Shaping a nanobody against a Thermoflexus toxin

The binder covers an N-terminal strand and the neighboring helices of a cytotoxic translational repressor from a Thermoflexus toxin-antitoxin system, a surface that mixes hydrophobic side chains with charged ones. Every structure and binding effect here is a computed guess, and nothing has been measured.

Target: MLTIRFSRKALKDLERLPTKHRQQILEHIALLAEEANPRLTKIRHDRGLLLSHRAGEYRLYVQRGRGLLQILGIRKRNDAYR

Starting nanobody: EVQLVESGGGLVRAGGSLRLSCAASLRTFKLGDKNVGWFRQDPGKEREFVAAIIAKYDFTSYPDSVKGRFTISKDNARNAVYLQMNNLKPEDTAVYYCAVQDEFSSDPADVDYWGQGTQVTVSS

Co-folded model of the target and the binder:
Amino acid sequence: MLTIRFSRKALKDLERLPTKHRQQILEHIALLAEEANPRLTKIRHDRGLLLSHRAGEYRLYVQRGRGLLQILGIRKRNDAYR
Amino acid sequence: EVQLVESGGGLVRAGGSLRLSCAASLRTFKLGDKNVGWFRQDPGKEREFVAAIIAKYDFTSYPDSVKGRFTISKDNARNAVYLQMNNLKPEDTAVYYCAVQDEFSSDPADVDYWGQGTQVTVSS
């Protein structure tokens, strides 16, 4: 089981979510910290391993290591824009 | 400028319970809007993460060493945050500190405000 951390950016991202989605994201993060083999996609190597995880309409950006799950950001999945 | 004040520490036998309280010296410093944590420290060692809460969302995090035994909670009416400690063990003996931070982190270096500490001693 991993100890959960949130960066300042991730906390700001949480604050901007609709209440229902924020509750769902927080529940998902708690479950993600308990999973032995969570589904994570590698996306960066330049400053360490950056991972992402799909959570419904949102994508979580996380780092793992030494018993920690750090939430770095939460973004809405929007492939029709950008 | 703001001071965090812990209370509720003391001597207790192994298997016993204590509830620690954290209050802010300023009434306008609302703990219910903060990220609040508890850390503990043995002499000569770094402060160890014990519990944290995103008070606005009642989201909590614990290390494995205390999970299931310790519970962090808030009381907005009293502007307080509590640490309920159950099934205490001799290795829980430490000075316990309340902490406030802009992040939600288990790293003591990320803490913005520390309390003065309260001693908890668990005898076998």
């Amino acid at each position: 089981m991993l100890t959960i951390r949130f960066s300042r950016k991730a906390l700001k991202d949480l604050e901007r979510l609709p209440t229902k989605h924020r509750q769902q994201i927080l529940e998902h993060i708690a479950l993600l910290a308990e999973e032995a083999n969570p589904r994570l996609t590698k996306i960066r190597h330049d400053r360490g391993l950056l991972l992402s995880h799909r959570a419904g309409e949102y994508r979580l950006y996380v780092q793992r290591g030494r018993g920690l799950l750090q939430i770095l950001g939460i973004r809405k999945r929007n492939d029709a824009y950008r | 400028e703001v001071q965090l004040v812990e209370s509720g520490g003391g001597l207790v036998r192994a298997g016993g319970s204590l509830r620690l309280s954290c209050a802010a010296s300023l009434r306008t410093f609302k703990l219910g809007d903060k990220n609040v944590g508890w850390f503990r420290q043995d002499p000569g060692k770094e402060r160890e993460f014990v519990a944290a809460i995103i008070a606005k969302y009642d989201f909590t995090s614990y290390p494995d060493s205390v999970k299931g035994r310790f519970t962090i909670s808030k009381d907005n009416a009293r502007n307080a945050v509590y640490l309920q400690m159950n099934n205490l063990k001799p290795e829980d003996t430490a000075v316990y500190y309340c902490a406030v931070q802009d992040e939600f982190s288990s790293d003591p270096a990320d803490v913005d405000y520390w309390g003065q500490g309260t001693q908890v001693t668990v005898s076998s």

Numbering is sequential along each chain, with no antibody scheme. Swaps are always in the binder, and each trial builds on the current lead, initially the starting nanobody.

The first trial puts histidine in place of Tyr57, and tyrosines in place of Ser105 and Asp112. This makes predicted binding much weaker, with no reliable pose. Tyr57, in CDR2, lies against target Leu14, Arg22 and Leu26, which a smaller, more polar ring may cover poorly, though the other swaps could contribute.

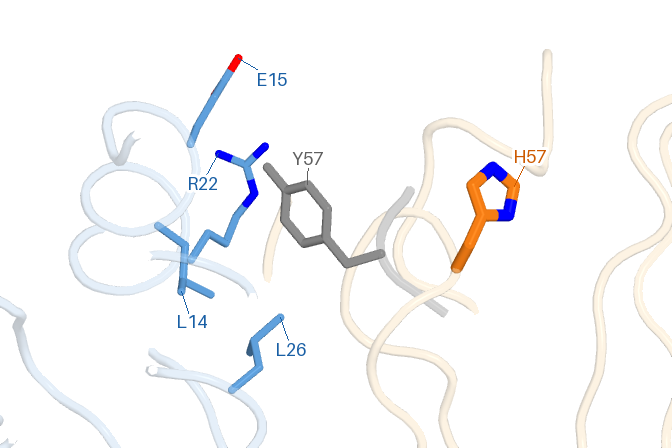
Histidine in place of Tyr57, overlaid on the earlier pose near target Leu14, Arg22 and Leu26, with the old side chain gray, the new orange and target residues blue. Dashes in these pictures mark polar contacts in a single prediction; only those that persist from model to model count as bonds in the text.

With valine in place of Asp102 and tyrosine in place of Phe104, both in CDR3, we'd expect much weaker binding than the current lead's. The pose becomes uncertain. Valine cannot keep Asp102's salt bridge to target Arg8, while tyrosine adds a hydroxyl to a ring nestled against target Ile4, Phe6 and Leu11.

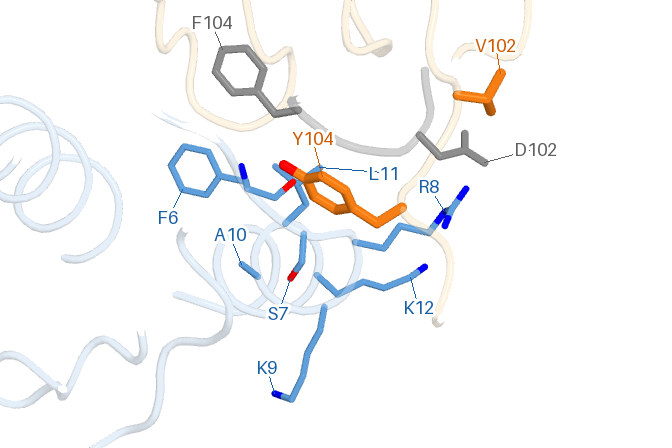
Valine at 102 and tyrosine at 104, overlaid on the earlier pose near target Phe6, Arg8 and Leu11.

Given serine in place of Phe59 and asparagine in place of Ser106, predicted affinity is far lower, and docking is unconvincing. Ser106 hydrogen-bonds to target Arg5, but the likelier loss is CDR2's Phe59: serine cannot fill its space against target Ile4, Phe6 and Leu26.

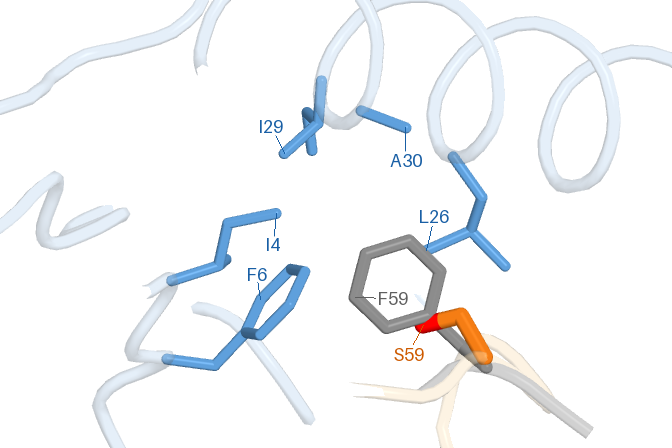
Serine at 59, overlaid on the earlier pose near target Ile4, Phe6 and Leu26.

A binder with leucine in place of Phe104 and aspartate in place of Ser106 is a weaker predicted hit. No trustworthy pose emerges. Leucine gives up the flat ring beside target Phe6, and any attraction between aspartate and target Arg5 apparently doesn't compensate.

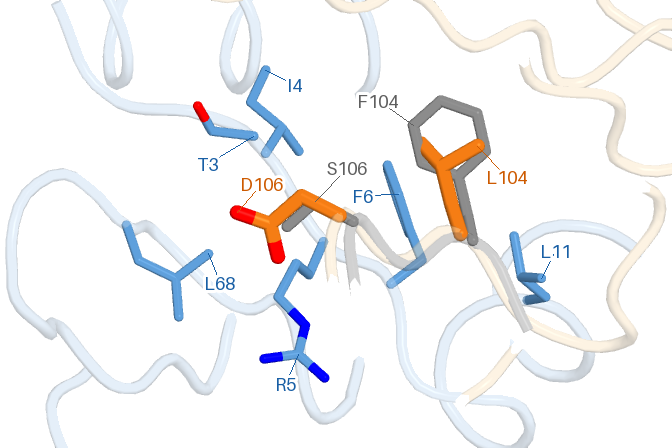
Leucine at 104 and aspartate at 106, near target Arg5, Phe6 and Leu11.

The variant with glutamine in place of Ser61 and tyrosine in place of Phe104 probably binds better, by prediction, and becomes the current lead. Gln61 keeps serine's hydrogen bond to the target Ile4 backbone and is long enough to rest against that residue too. Tyr104 retains the backbone pairing and packing with target Phe6 but leaves Ile4 and Leu11. Nearby, binder Ser106 switches its hydrogen bond from target Arg5 to Thr3, binder Ser105 settles against Arg5, and binder Glu103 leaves Arg8.

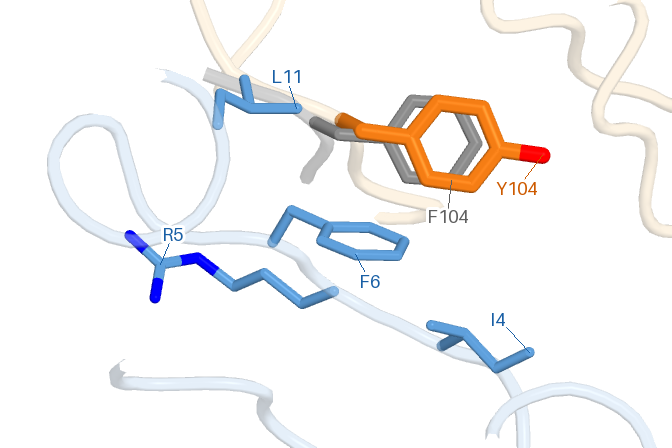
Tyrosine at 104, near target Ile4, Phe6 and Leu11.

Valine in place of Ala55, together with asparagine in place of Asp58, makes predicted binding stronger, and both carry forward. Neither CDR2 position touches the target consistently before or after, so contacts don't explain the gain.

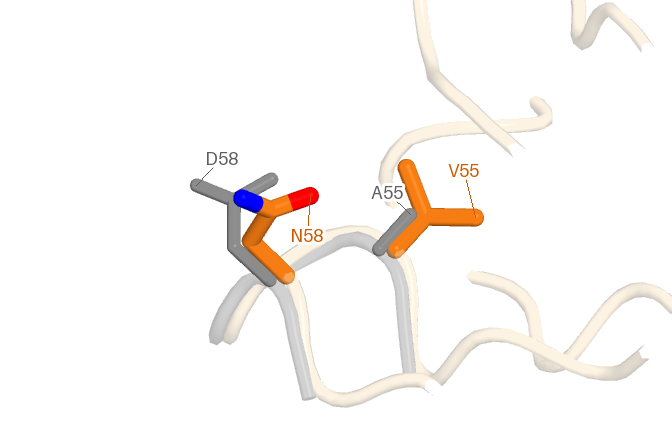
Valine at 55 and asparagine at 58, with no target residue close enough to draw.

For aspartate in place of Asn35 plus leucine in place of Gln61, we'd expect much weaker binding, and the pose is unresolved. Leucine has no side-chain group to hydrogen-bond with the target Ile4 backbone, while aspartate brings a charge into CDR1 near greasy target Leu11. Either could hurt.

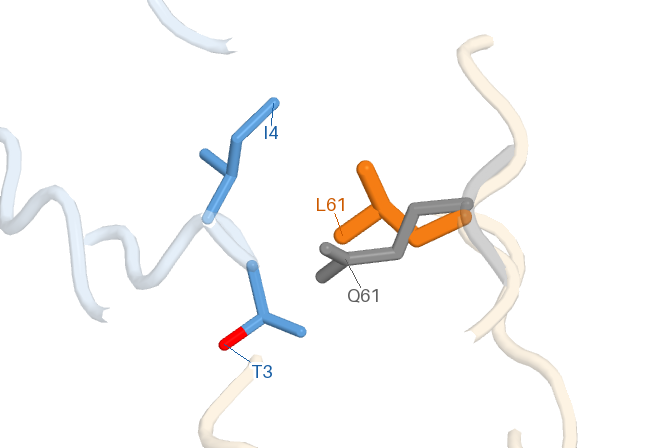
Leucine at 61, overlaid on the earlier pose near target Thr3 and Ile4.

With phenylalanine in place of Tyr57 and tyrosine in place of Phe59, computed affinity is far lower, without a dependable pose. This merely moves a hydroxyl between rings, but Phe59's surroundings, now including target Ala30, are hydrophobic and may not accept one.

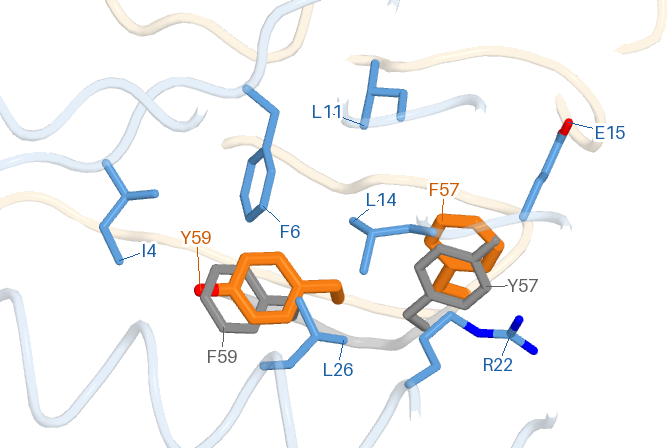
Phenylalanine at 57 and tyrosine at 59, near target Phe6, Leu14, Arg22 and Leu26.

A binder with tryptophan in place of Phe59 and asparagine in place of Asp110 is a much weaker predicted hit that doesn't dock convincingly. Tryptophan may overfill Phe59's space, and neutral asparagine cannot keep the salt bridge Asp110 makes to target Arg5 in the current lead.

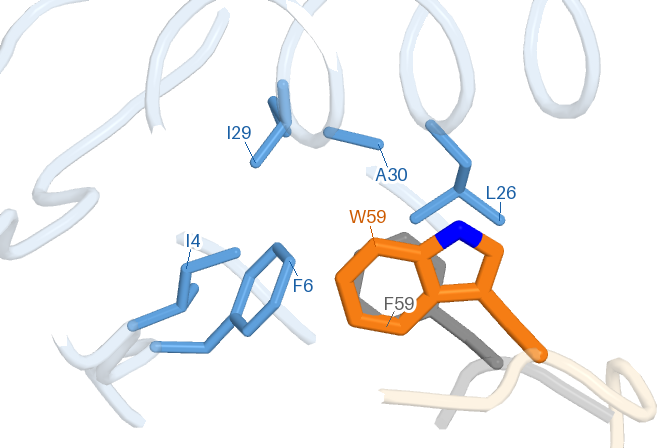
Tryptophan at 59, near target Ile4, Phe6, Leu26 and Ala30.

The variant with serine in place of Tyr57 and proline in place of Ser106 is predicted to bind far worse, its placement uncertain. Serine removes the ring covering target Leu14, Arg22 and Leu26, and proline cannot donate a hydrogen bond to target Thr3.

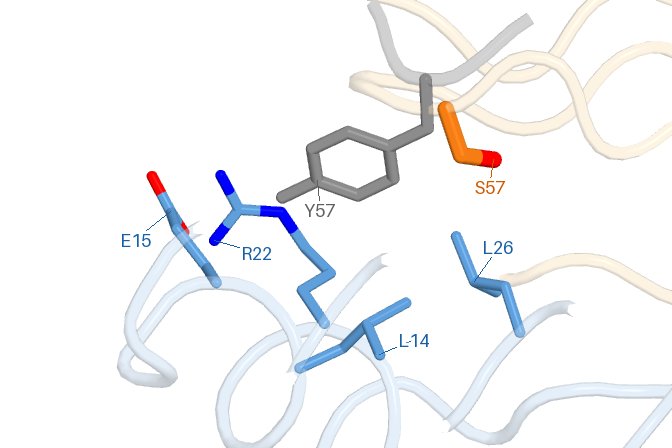
Serine at 57, overlaid on the earlier pose near target Leu14, Arg22 and Leu26.

Arginine in place of Lys34, valine in place of Asp102 and serine in place of Asp107 make predicted binding weaker. Val102 still touches target Arg8 but forfeits the salt bridge. Positions 34 and 107 make no lasting contact, yet all three swaps make the binder more positive, which may not suit this arginine-bearing surface.

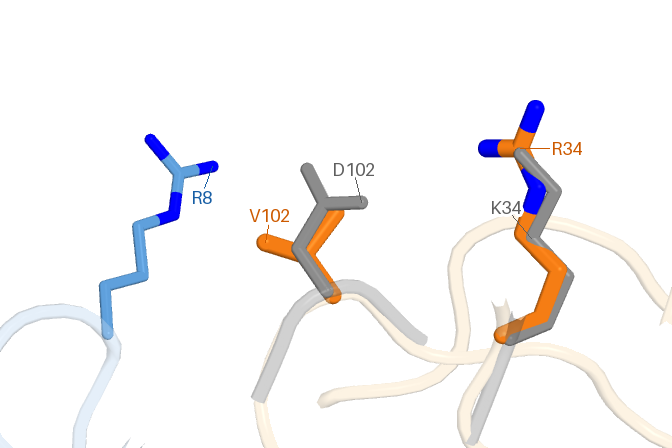
Valine at 102 and arginine at 34, with target Arg8.

With methionine in place of Gln101, valine in place of Asp102 and isoleucine in place of Glu103, we'd expect stronger binding, and this becomes the current lead. Salt bridges from Asp102 to target Arg8 and Glu103 to target Arg5 disappear. Ile103 instead lies against both arginines, plausibly using their hydrocarbon stems. Val102 only grazes target Arg8 and Leu11, and position 101 stays out of steady contact. No single swap can be credited.

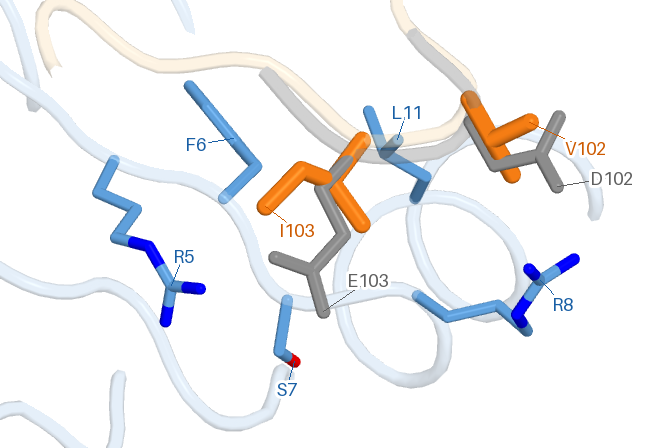
Isoleucine at 103 and valine at 102, near target Arg5, Arg8 and Leu11.

Restoring serine in place of Gln61 and phenylalanine in place of Tyr104 lowers predicted affinity. Phe104 regains target Ile4, but Ser61 only brushes the strand, without the hydrogen bond. Binder Phe59 also loses target Ala30, and binder Ile103 loses target Arg5, supporting the value of the glutamine and tyrosine as a pair.

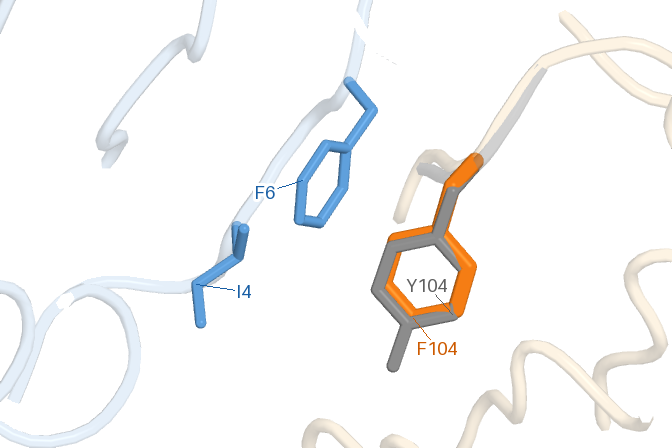
Phenylalanine at 104, near target Ile4 and Phe6.

A binder with serine in place of Gln61 and leucine in place of Ser105 is a much weaker predicted hit, with no credible pose. Glutamine's reach to target Ile4 goes again, and leucine may crowd the strand where Ser105 just skims target Ile4 and Arg5.

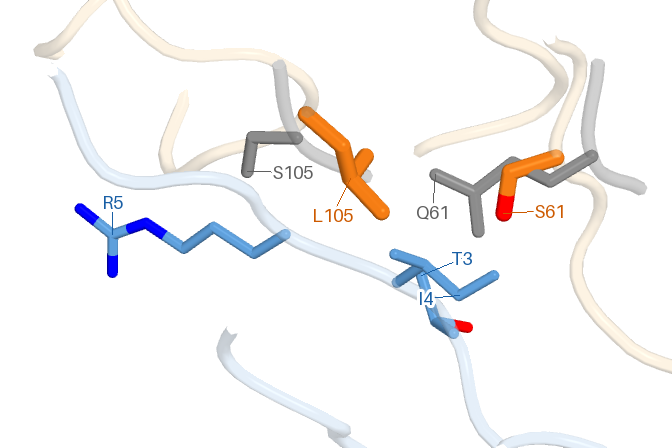
Leucine at 105 and serine at 61, near target Thr3, Ile4 and Arg5.

The variant with tryptophan in place of Gln61, histidine in place of Ser106 and glutamate in place of Asp110 is predicted to bind worse. Trp61 spreads across target Met1, Ile4, Ala30, Ala33 and Glu34, hydrogen-bonding to the Leu2 backbone. His106 trades the target Thr3 hydrogen bond for one to Ile4's backbone, and Glu110 keeps the Arg5 salt bridge. However, binder Phe49 loses target Thr3 and binder Phe59 loses Ala30, so the added bulk may disturb the fit.

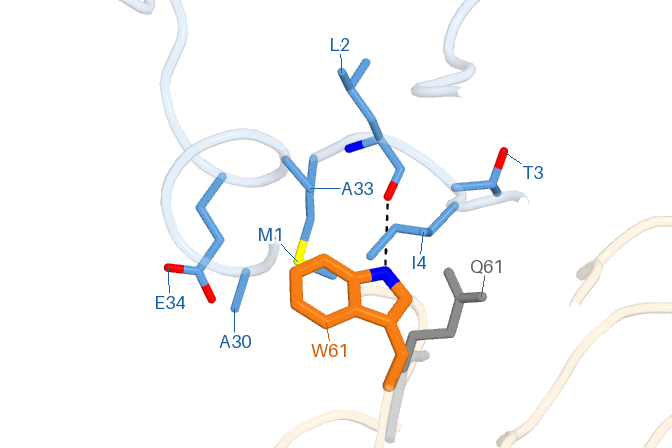
Tryptophan at 61, near target Met1, Leu2, Ile4, Ala30 and Glu34.

Methionine in place of Ile103, with tryptophan in place of Tyr104, makes predicted binding much weaker and leaves the pose in doubt. The larger ring may disrupt the backbone pairing with target Phe6, and flexible methionine may sit less firmly against target Arg5 and Arg8.

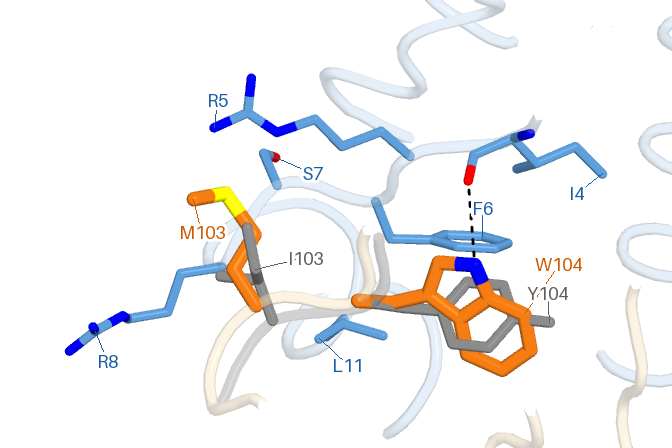
Tryptophan at 104 and methionine at 103, near target Arg5, Phe6 and Arg8.

For threonine in place of Asn35, leucine in place of Tyr57 and glutamate in place of Ser105, we'd expect much weaker binding. No pose is reliable. Positions 35 and 105 had only glancing contacts, so losing the ring over target Leu14, Arg22 and Leu26 is a plausible cause, though not an isolated one.

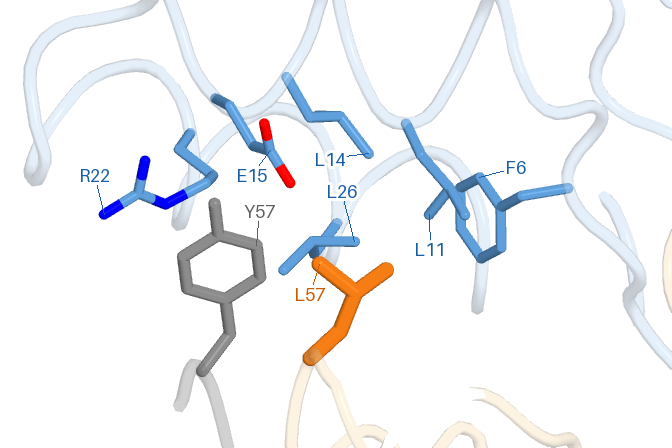
Leucine at 57, near target Leu14, Arg22 and Leu26.

With threonine in place of Ile54 and glycine in place of Ser105, computed affinity is far lower. Thr54 still meets target Phe6 and Gly105 still skims the strand, while binder Ile103 loses target Arg8. Those small changes hardly explain the drop; a more polar contact and a floppier CDR3 might.

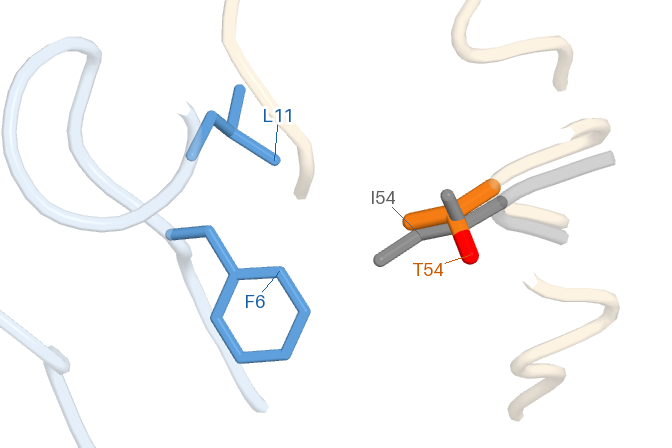
Threonine at 54, near target Phe6 and Leu11.

A binder with threonine in place of Ile54 and histidine in place of Phe59 is a much weaker predicted hit, lacking a convincing pose. Both swaps bring polar atoms to positions that meet target Phe6, probably spoiling the hydrophobic fit.

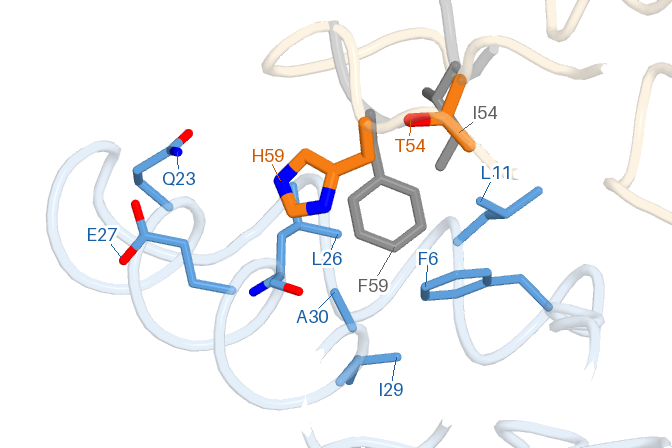
Histidine at 59 and threonine at 54, overlaid on the earlier pose near target Phe6, Leu26 and Ala30.

The best design overall comes from the twelfth trial and carries Val55, Asn58, Gln61, Met101, Val102, Ile103 and Tyr104. It has a confidently modelled interface and is predicted to bind far better than the start.

Final nanobody: EVQLVESGGGLVRAGGSLRLSCAASLRTFKLGDKNVGWFRQDPGKEREFVAAIIVKYNFTQYPDSVKGRFTISKDNARNAVYLQMNNLKPEDTAVYYCAVMVIYSSDPADVDYWGQGTQVTVSS

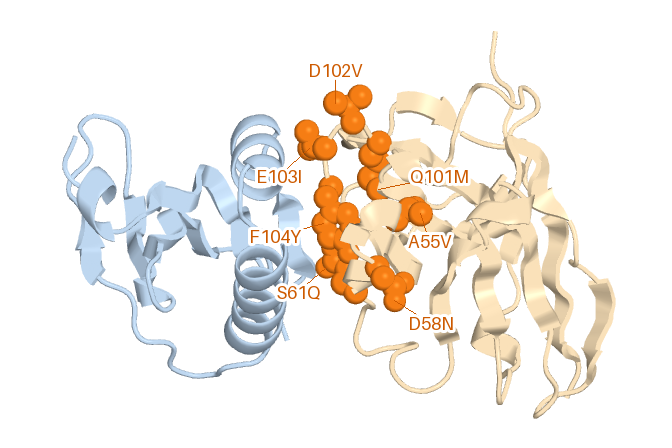
The final complex, with the target pale blue, the binder pale orange and side chains that differ from the start as orange spheres.

The predictions favor a binder that covers the target's hydrophobic patch with CDR2: isoleucine at 54 against target Phe6, tyrosine at 57 over Leu14, Arg22 and Leu26, and phenylalanine at 59 against Ile4, Phe6, Leu26 and Ala30. Along the target strand, they favor glutamine at 61 bonding to Ile4's backbone, tyrosine at 104 pairing with Phe6, small serines at 105 and 106, and isoleucine at 103 against Arg5 and Arg8. Binder Lys56, Lys67 and Asp110 add salt bridges to target Glu15, Glu34 and Arg5, respectively.

The predictions discourage resizing or changing the polarity of the rings at 57 and 59, adding polarity at 54, and putting tryptophan at 61 or 104. Every trial combines swaps, so these preferences are inferences, and context matters: Val102 and Tyr104 fare badly together in the starting nanobody, yet both belong to the best design.